# Edits to a nanobody against a CoA-binding domain-containing protein

The target was a CoA-binding domain-containing protein from Elusimicrobiaceae.

Target sequence: MYENKTIAVFGVSADPSKYGYKIFKTLLDKGFRVFGINPKGGQVAGQTVFKELAFLPVKPDVAIMVIPPAALEGAVRQCAAAGVKEIWFQPGAQSAQAHEQAVNAGMEAVDSCFMADNGLW

Starting nanobody, numbered sequentially rather than by an antibody scheme: QVQLVESGGGLVQAGGSLRLSCTASGYTVSSFENAWYRQAPGKERELVAAILPDGRTSYADSVKGRFTISRDNTKNTVSLQMDSLKPEDTAVYYCNAYDLPPGATRGRNFWGQGTQVTVSS

Predicted structure:
Amino acid sequence: MYENKTIAVFGVSADPSKYGYKIFKTLLDKGFRVFGINPKGGQVAGQTVFKELAFLPVKPDVAIMVIPPAALEGAVRQCAAAGVKEIWFQPGAQSAQAHEQAVNAGMEAVDSCFMADNGLW
Amino acid sequence: QVQLVESGGGLVQAGGSLRLSCTASGYTVSSFENAWYRQAPGKERELVAAILPDGRTSYADSVKGRFTISRDNTKNTVSLQMDSLKPEDTAVYYCNAYDLPPGATRGRNFWGQGTQVTVSS
């Protein structure tokens, strides 16, 4: 399971109605080591959110994408550079091109809801 | 006990400069992420600038090129040089420290009481 993994969530905002907030907050509350990524930085749920993966204090093992499809190419590139092994594209944050890009970079790519597939809701 | 005290706020004309200072006690400024946030009346508190333990910095788009965050490990201070000030920079400015110990799943925030910056046109 993912209890020993470091997770990065792309698309974390302070808006509690947003999917990125809900995933981030739920993982935090369950005791996972999770970091939020948002180009604006700042804080969400009392935790620093980083502007890009390179700013994280540790390398993430898993990335969860909750960003518009147009932003996926850059986010996948960050994940490849950081050595991420597994990437999940959430509903509404998917593209065939981004999926292929991740696979070509050697990552396991999953087009599905991370929280639902792992029984974390 | 961690304590943060801001100074250097005041009234300045548009185009002018101010230097904010945050004196920290109870921790070494290079050990935590340090940041400046601001909050204008009727608006949410927003990140202005941050400096990571390793010295990397980030800035809100609205202040890039005009504001500079720095720290002095000898004096245990974090500073914000604000140049080319605009009326929209008017806000209460808060010093922040964020402590994420190795292996922790949550960080802790510490806040100063704030210093008022008013930019007149």

All structures and binding outcomes here were predicted by computer, and none was measured.

Round 1. In the starting binder, which served as the first template, A104Q was predicted to reduce binding sharply. The alanine, in CDR3, had only grazed target R33, and the glutamine variant could not be placed on the target with confidence. So light a contact did not explain the loss, although the loop may have needed a small residue here.

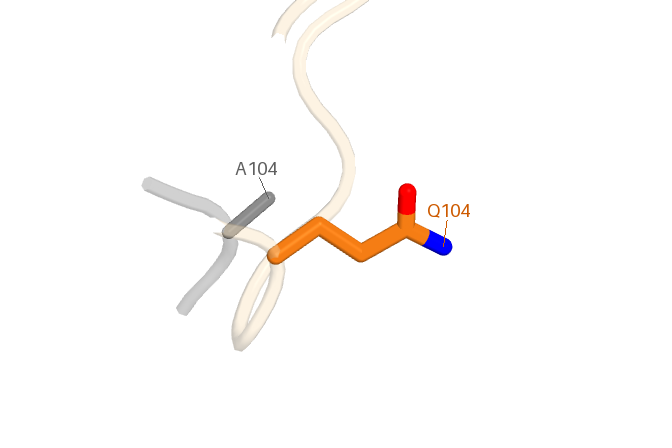
A104Q laid onto the template's pose, with the old side chain gray, the new one orange and no target residue (blue in the close-ups) near enough to be drawn. Each close-up shows one of several predicted models, with close polar atoms joined by dashes; the text goes by what most predictions agree on, which may be fewer bonds.

Round 2. After T105S, the binder likely bound far more loosely. This CDR3 threonine had rested against the target loop of G31, F32 and R33, whereas the variant had no reliable pose. Serine keeps the hydroxyl but lacks the methyl group, which suggested that the extra carbon helped to seat the binder against that loop.

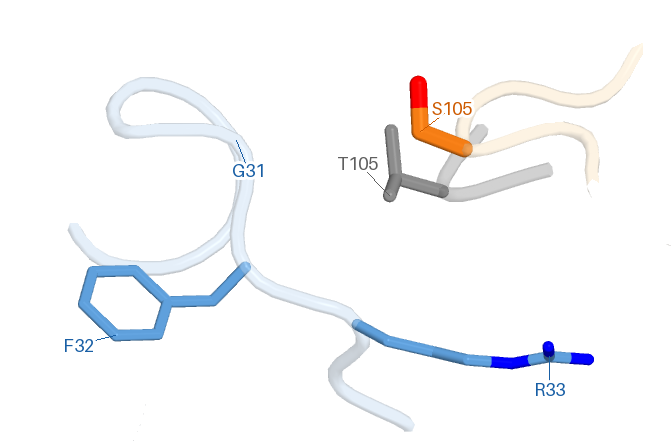
T105S laid onto the template's pose, with target G31, F32 and R33.

Round 3. G103E/A104D rendered the binder much less potent at binding the target, by prediction. Both original CDR3 residues had brushed target R33. Acidic side chains might seem natural partners for an arginine, yet no dependable complex emerged. Lost glycine flexibility or added bulk and charge could have been responsible, and the edits could not be judged separately.

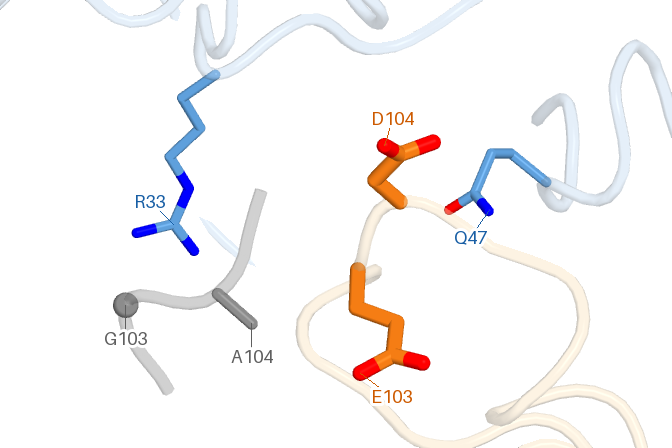
G103E/A104D laid onto the template's pose, with target R33 and Q47.

Round 4. A104H was likely a major setback. An imidazole ring replaced the methyl group at the fringe of target R33, and the binder's position again became uncertain. Amide, acidic and aromatic replacements had now fared alike, pointing tentatively to size as the common difficulty. The starting design remained the template.

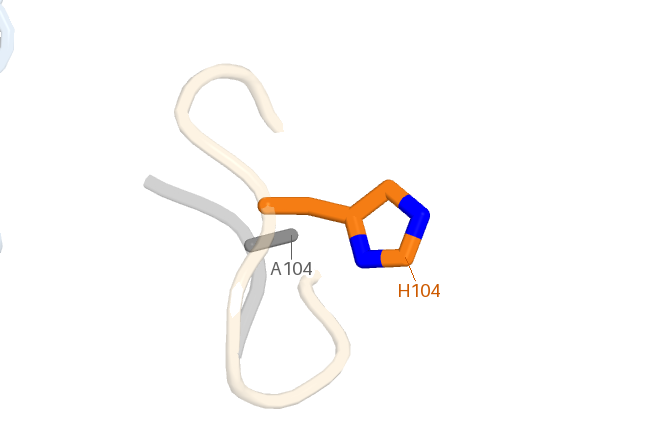
A104H laid onto the template's pose, with no target residue near enough to be drawn.

Round 5. The Y98A/T105S variant probably bound the target much worse. Y98, in CDR3, had lain against the target strand at Q47 and T48 and hydrogen-bonded to Q47, while T105 had met the target's G31–R33 loop. No trustworthy pose remained. Since T105S alone had a similar effect, the cost of removing the tyrosine ring stayed unknown.

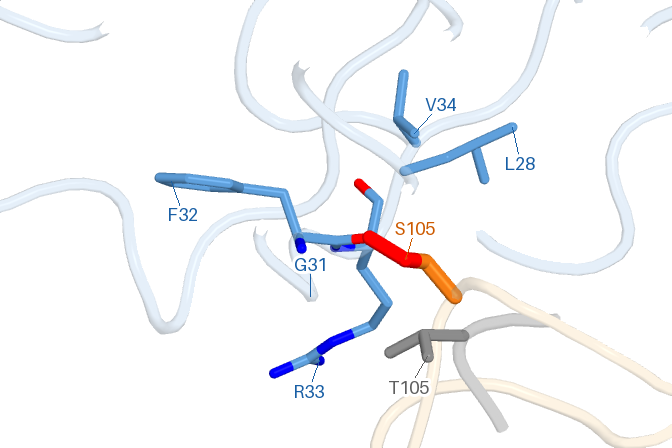
T105S with target L28, G31, F32, R33 and V34.

Round 6. L100F in the binder was expected to raise affinity for the target. The CDR3 leucine had touched target F35 and P57. Phenylalanine kept those partners and also reached R33 and V58. Its broad, flat ring presumably covered more of this largely nonpolar patch, where a strand meets neighboring loops. The variant became the template.

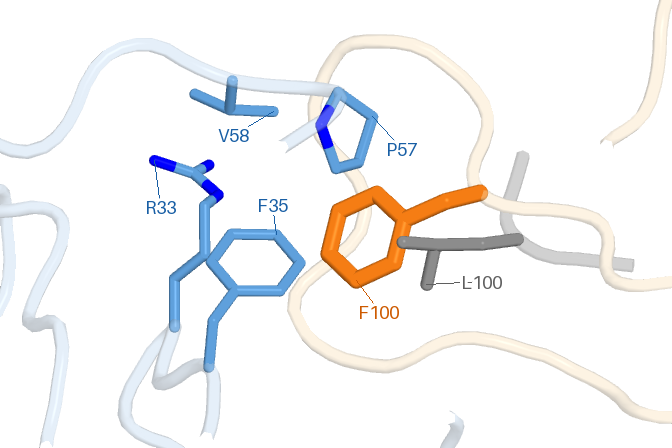
L100F with target R33, F35, P57 and V58.

Round 7. In this binder, S31T was not predicted to alter binding appreciably. Neither serine nor threonine at this CDR1 position made lasting contact with the target, so the added methyl group apparently had nothing to engage. The template was unchanged.

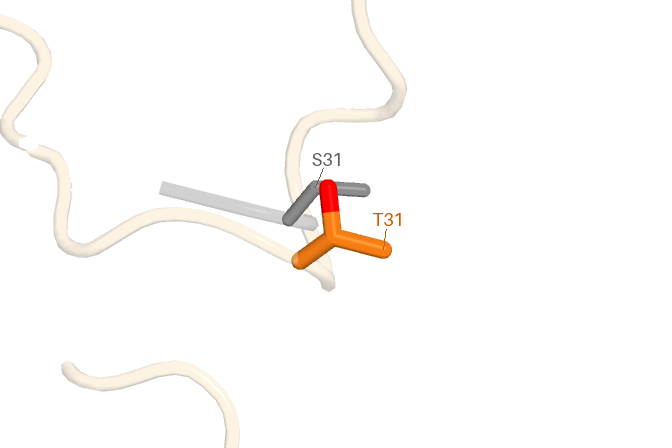
S31T, with no target residue near enough to be drawn.

Round 8. After S31T/E33I, the binder likely bound far more tightly. T31 still made no steady contact, and since S31T alone had been neutral, the gain pointed to E33I, also in CDR1. Glutamate had only skimmed target T48 and F50, whereas isoleucine packed against F50. A hydrocarbon side chain plausibly suited that aromatic ring better than a carboxylate, which is costly to strip of water. Binder N109 gained a hydrogen bond to target T48 and lost one to the G46 backbone, while binder Y98 and G107 gave up their bonds to target Q47. Both edits entered the template.

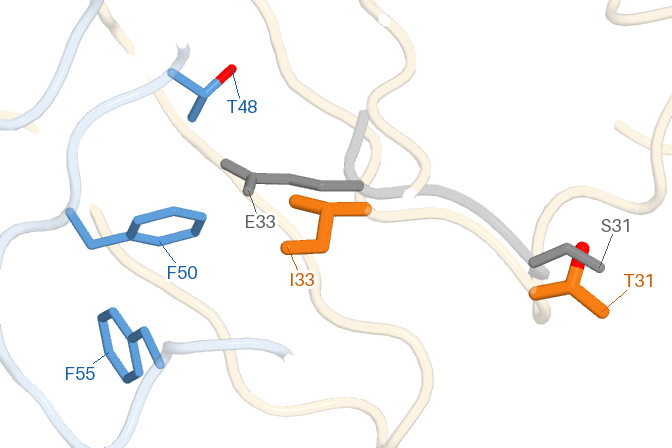
S31T/E33I with target T48, F50 and F55.

Round 9. N109S rendered the binder much less potent at binding the target in the model. The CDR3 asparagine had hydrogen-bonded to target Q43 and T48, but serine held only Q43, probably being too short to span both. Binder R106 also lost its bond to the backbone of target L28. Renewed bonds from binder Y98 and G107 to target Q47 did not compensate.

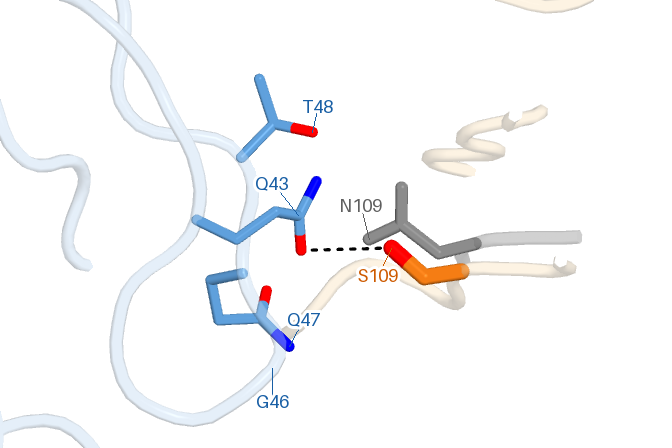
N109S with target Q43, G46, Q47 and T48.

Round 10. R56S was likely a setback. This CDR2 arginine had hydrogen-bonded to the backbone of target A54 and lain against F55, both in a helix. Serine made no persistent contact. The long side chain seemed to have served both as a packing surface and as a donor able to reach the backbone.

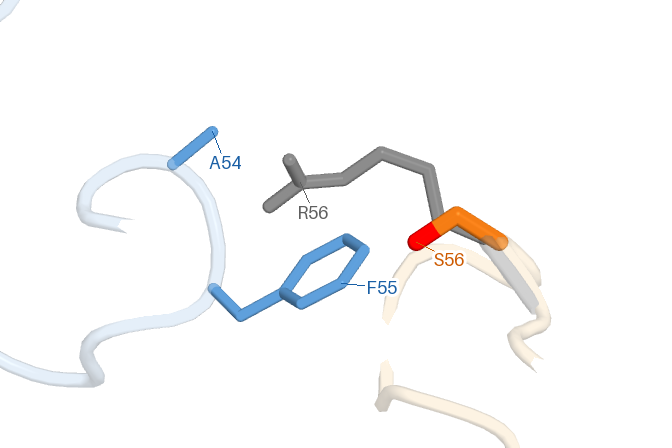
R56S with target A54 and F55.

Round 11. The F100Q variant probably bound the target far worse. Of the phenylalanine's partners, target R33, F35, P57 and V58, glutamine retained only F35. A flexible polar side chain was presumably a poor cover for this patch. The loss came despite a salt bridge from binder R106 to target D29 and hydrogen bonds from binder G107 and N109 to target Q47 and G46, respectively.

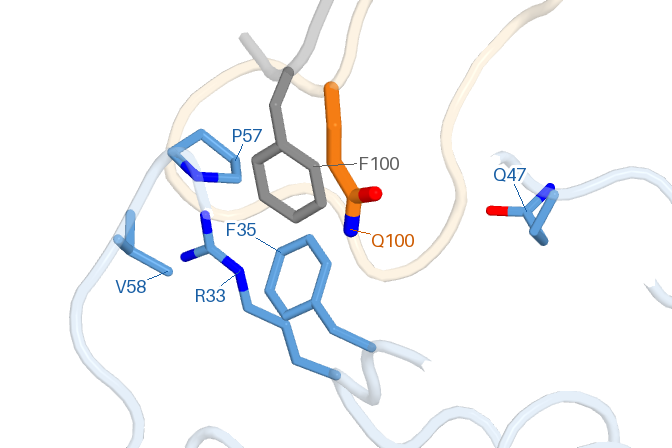
F100Q with target R33, F35, Q47, P57 and V58.

Round 12. Y98S in the binder was expected to lower affinity for the target greatly. In the template, the tyrosine lay across target T48 and F50. Serine traded that packing for a hydrogen bond to T48. Binder F100 also lost touch with target V58, and binder R106 left the target L28 backbone while gaining contacts with D29 and Q47. The ring thus appeared to support neighboring contacts as well as its own.

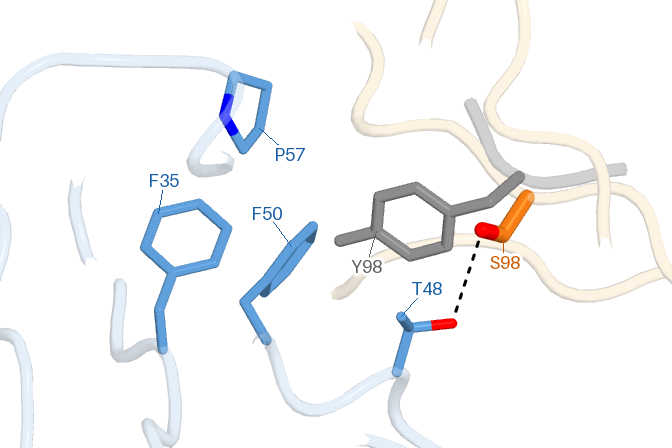
Y98S with target F35, T48, F50 and P57.

Round 13. In this binder, Y98E was predicted to reduce binding severely. With glutamate in place of the ring that had covered target T48 and F50, no credible pose was found. As at binder position 33, a carboxylate seemed ill suited to the surface around F50.

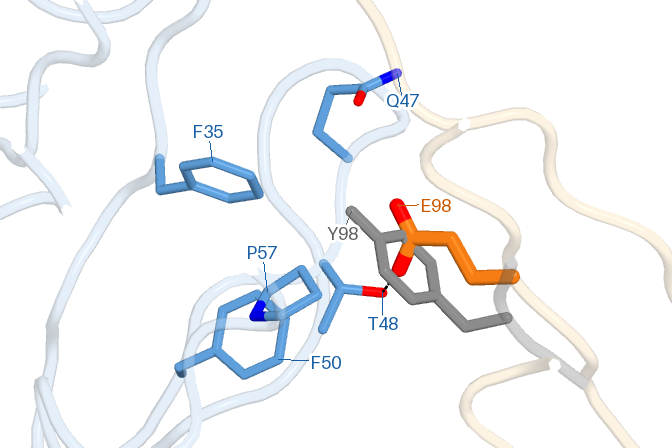
Y98E with target F35, Q47, T48, F50 and P57.

Round 14. After Y59R/T105S, the binder likely bound much more loosely. Position 59, in CDR2, kept its hydrogen bond to target K51, which used the binder's backbone. S105 merely grazed target G31 through V34, where threonine had sat firmly on G31 and F32. Contacts with target Q47 and D29 returned, and binder K64 no longer lay close to the like-charged K51, but these changes were not enough. The result agreed with round 2, although a cost from Y59R could not be excluded.

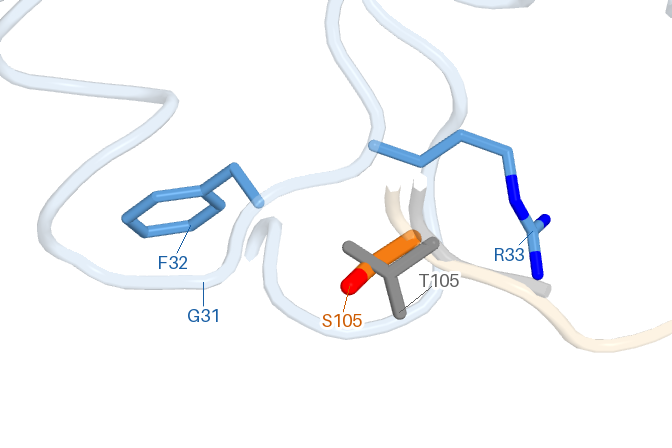
T105S with target G31, F32 and R33.

Round 15. L52I/Y98F rendered the binder less potent at binding the target, as modelled. I52, in CDR2, still met target F55, and F98 still covered target T48 and F50. Contacts were even added with target G42, G46 and Q47, so the contacts did not account for the decline. Either the altered branching at 52 or the missing hydroxyl at 98 might have mattered.

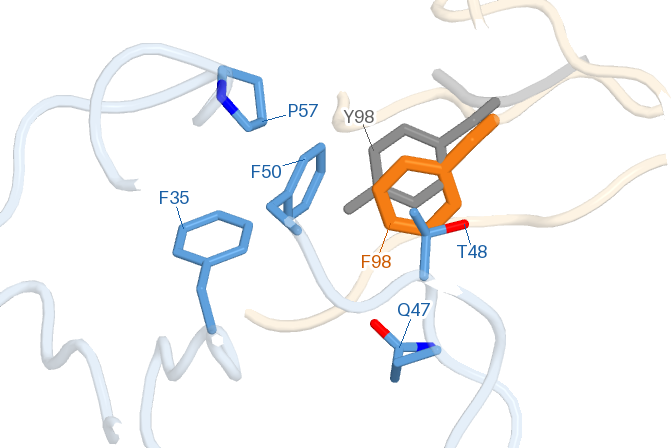
Y98F with target F35, Q47, T48, F50 and P57.

Round 16. F100N/T105A was likely a large setback. N100 kept only target F35 from the phenylalanine's patch, and A105 kept target G31 but lost F32. Binder Y98 shifted from target F50 toward Q47, and binder A104 and R106 lost their hydrogen bonds to target R33 and L28. Both smaller side chains gave up packing, so the blame could not be assigned to either alone.

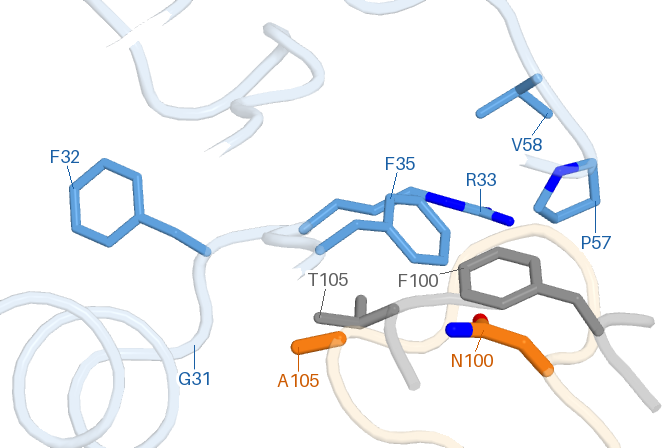
F100N/T105A with target G31, F32, R33, F35, P57 and V58.

Round 17. The T105R variant probably bound the target about equally well. Threonine's packing against target G31 and F32 gave way to hydrogen bonds from arginine to the backbones of target E3 and G31. The longer side chain apparently replaced one kind of grip with another, as serine and alanine had not. The edit was not carried forward.

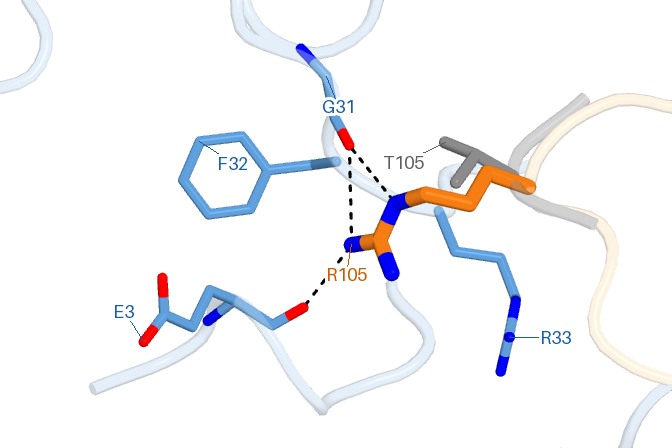
T105R with target E3, G31, F32 and R33.

The best design overall was the template from round 8, carrying S31T/E33I/L100F. It had a confidently modelled interface and was predicted to bind far better than the starting nanobody.

Final sequence: QVQLVESGGGLVQAGGSLRLSCTASGYTVSTFINAWYRQAPGKERELVAAILPDGRTSYADSVKGRFTISRDNTKNTVSLQMDSLKPEDTAVYYCNAYDFPPGATRGRNFWGQGTQVTVSS

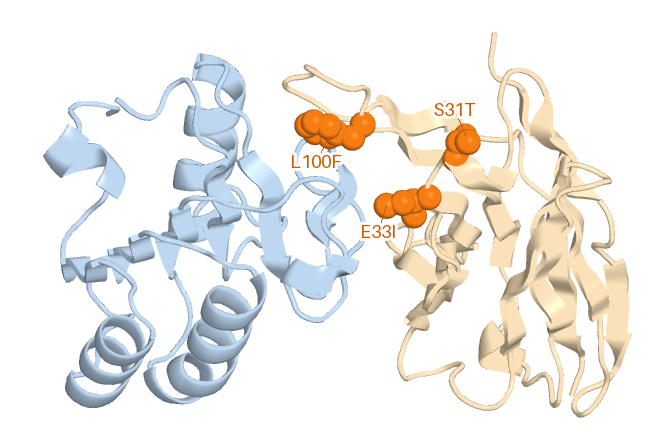
The final complex, with the target pale blue, the binder pale orange and the side chains that differ from the start as orange spheres.

For this target, the predictions favored nonpolar coverage of the surfaces around F35 and F50. At binder position 100, phenylalanine spanned target R33, F35, P57 and V58 better than leucine or a polar amide. Target F50 was best served by isoleucine at binder position 33 together with tyrosine at 98, which also covered target T48.

Around this core, the predictions favored side chains with enough reach. Binder N109 linked target Q43 and T48, and binder R56 held the target's A54 backbone and F55, which binder L52 and S58 also touched. Binder position 105 accepted threonine or arginine against the target's G31 loop, and position 104 was best left as alanine, though it was varied only in the starting design.

The changes to avoid, on these predictions, were acidic residues beside target F50, polar replacements at binder position 100, and serine at 56, 98, 105 or 109. Hydrogen bonds to target Q47 and the salt bridge to D29 recurred in variants predicted to bind more weakly, so they were poor reasons to give up packing.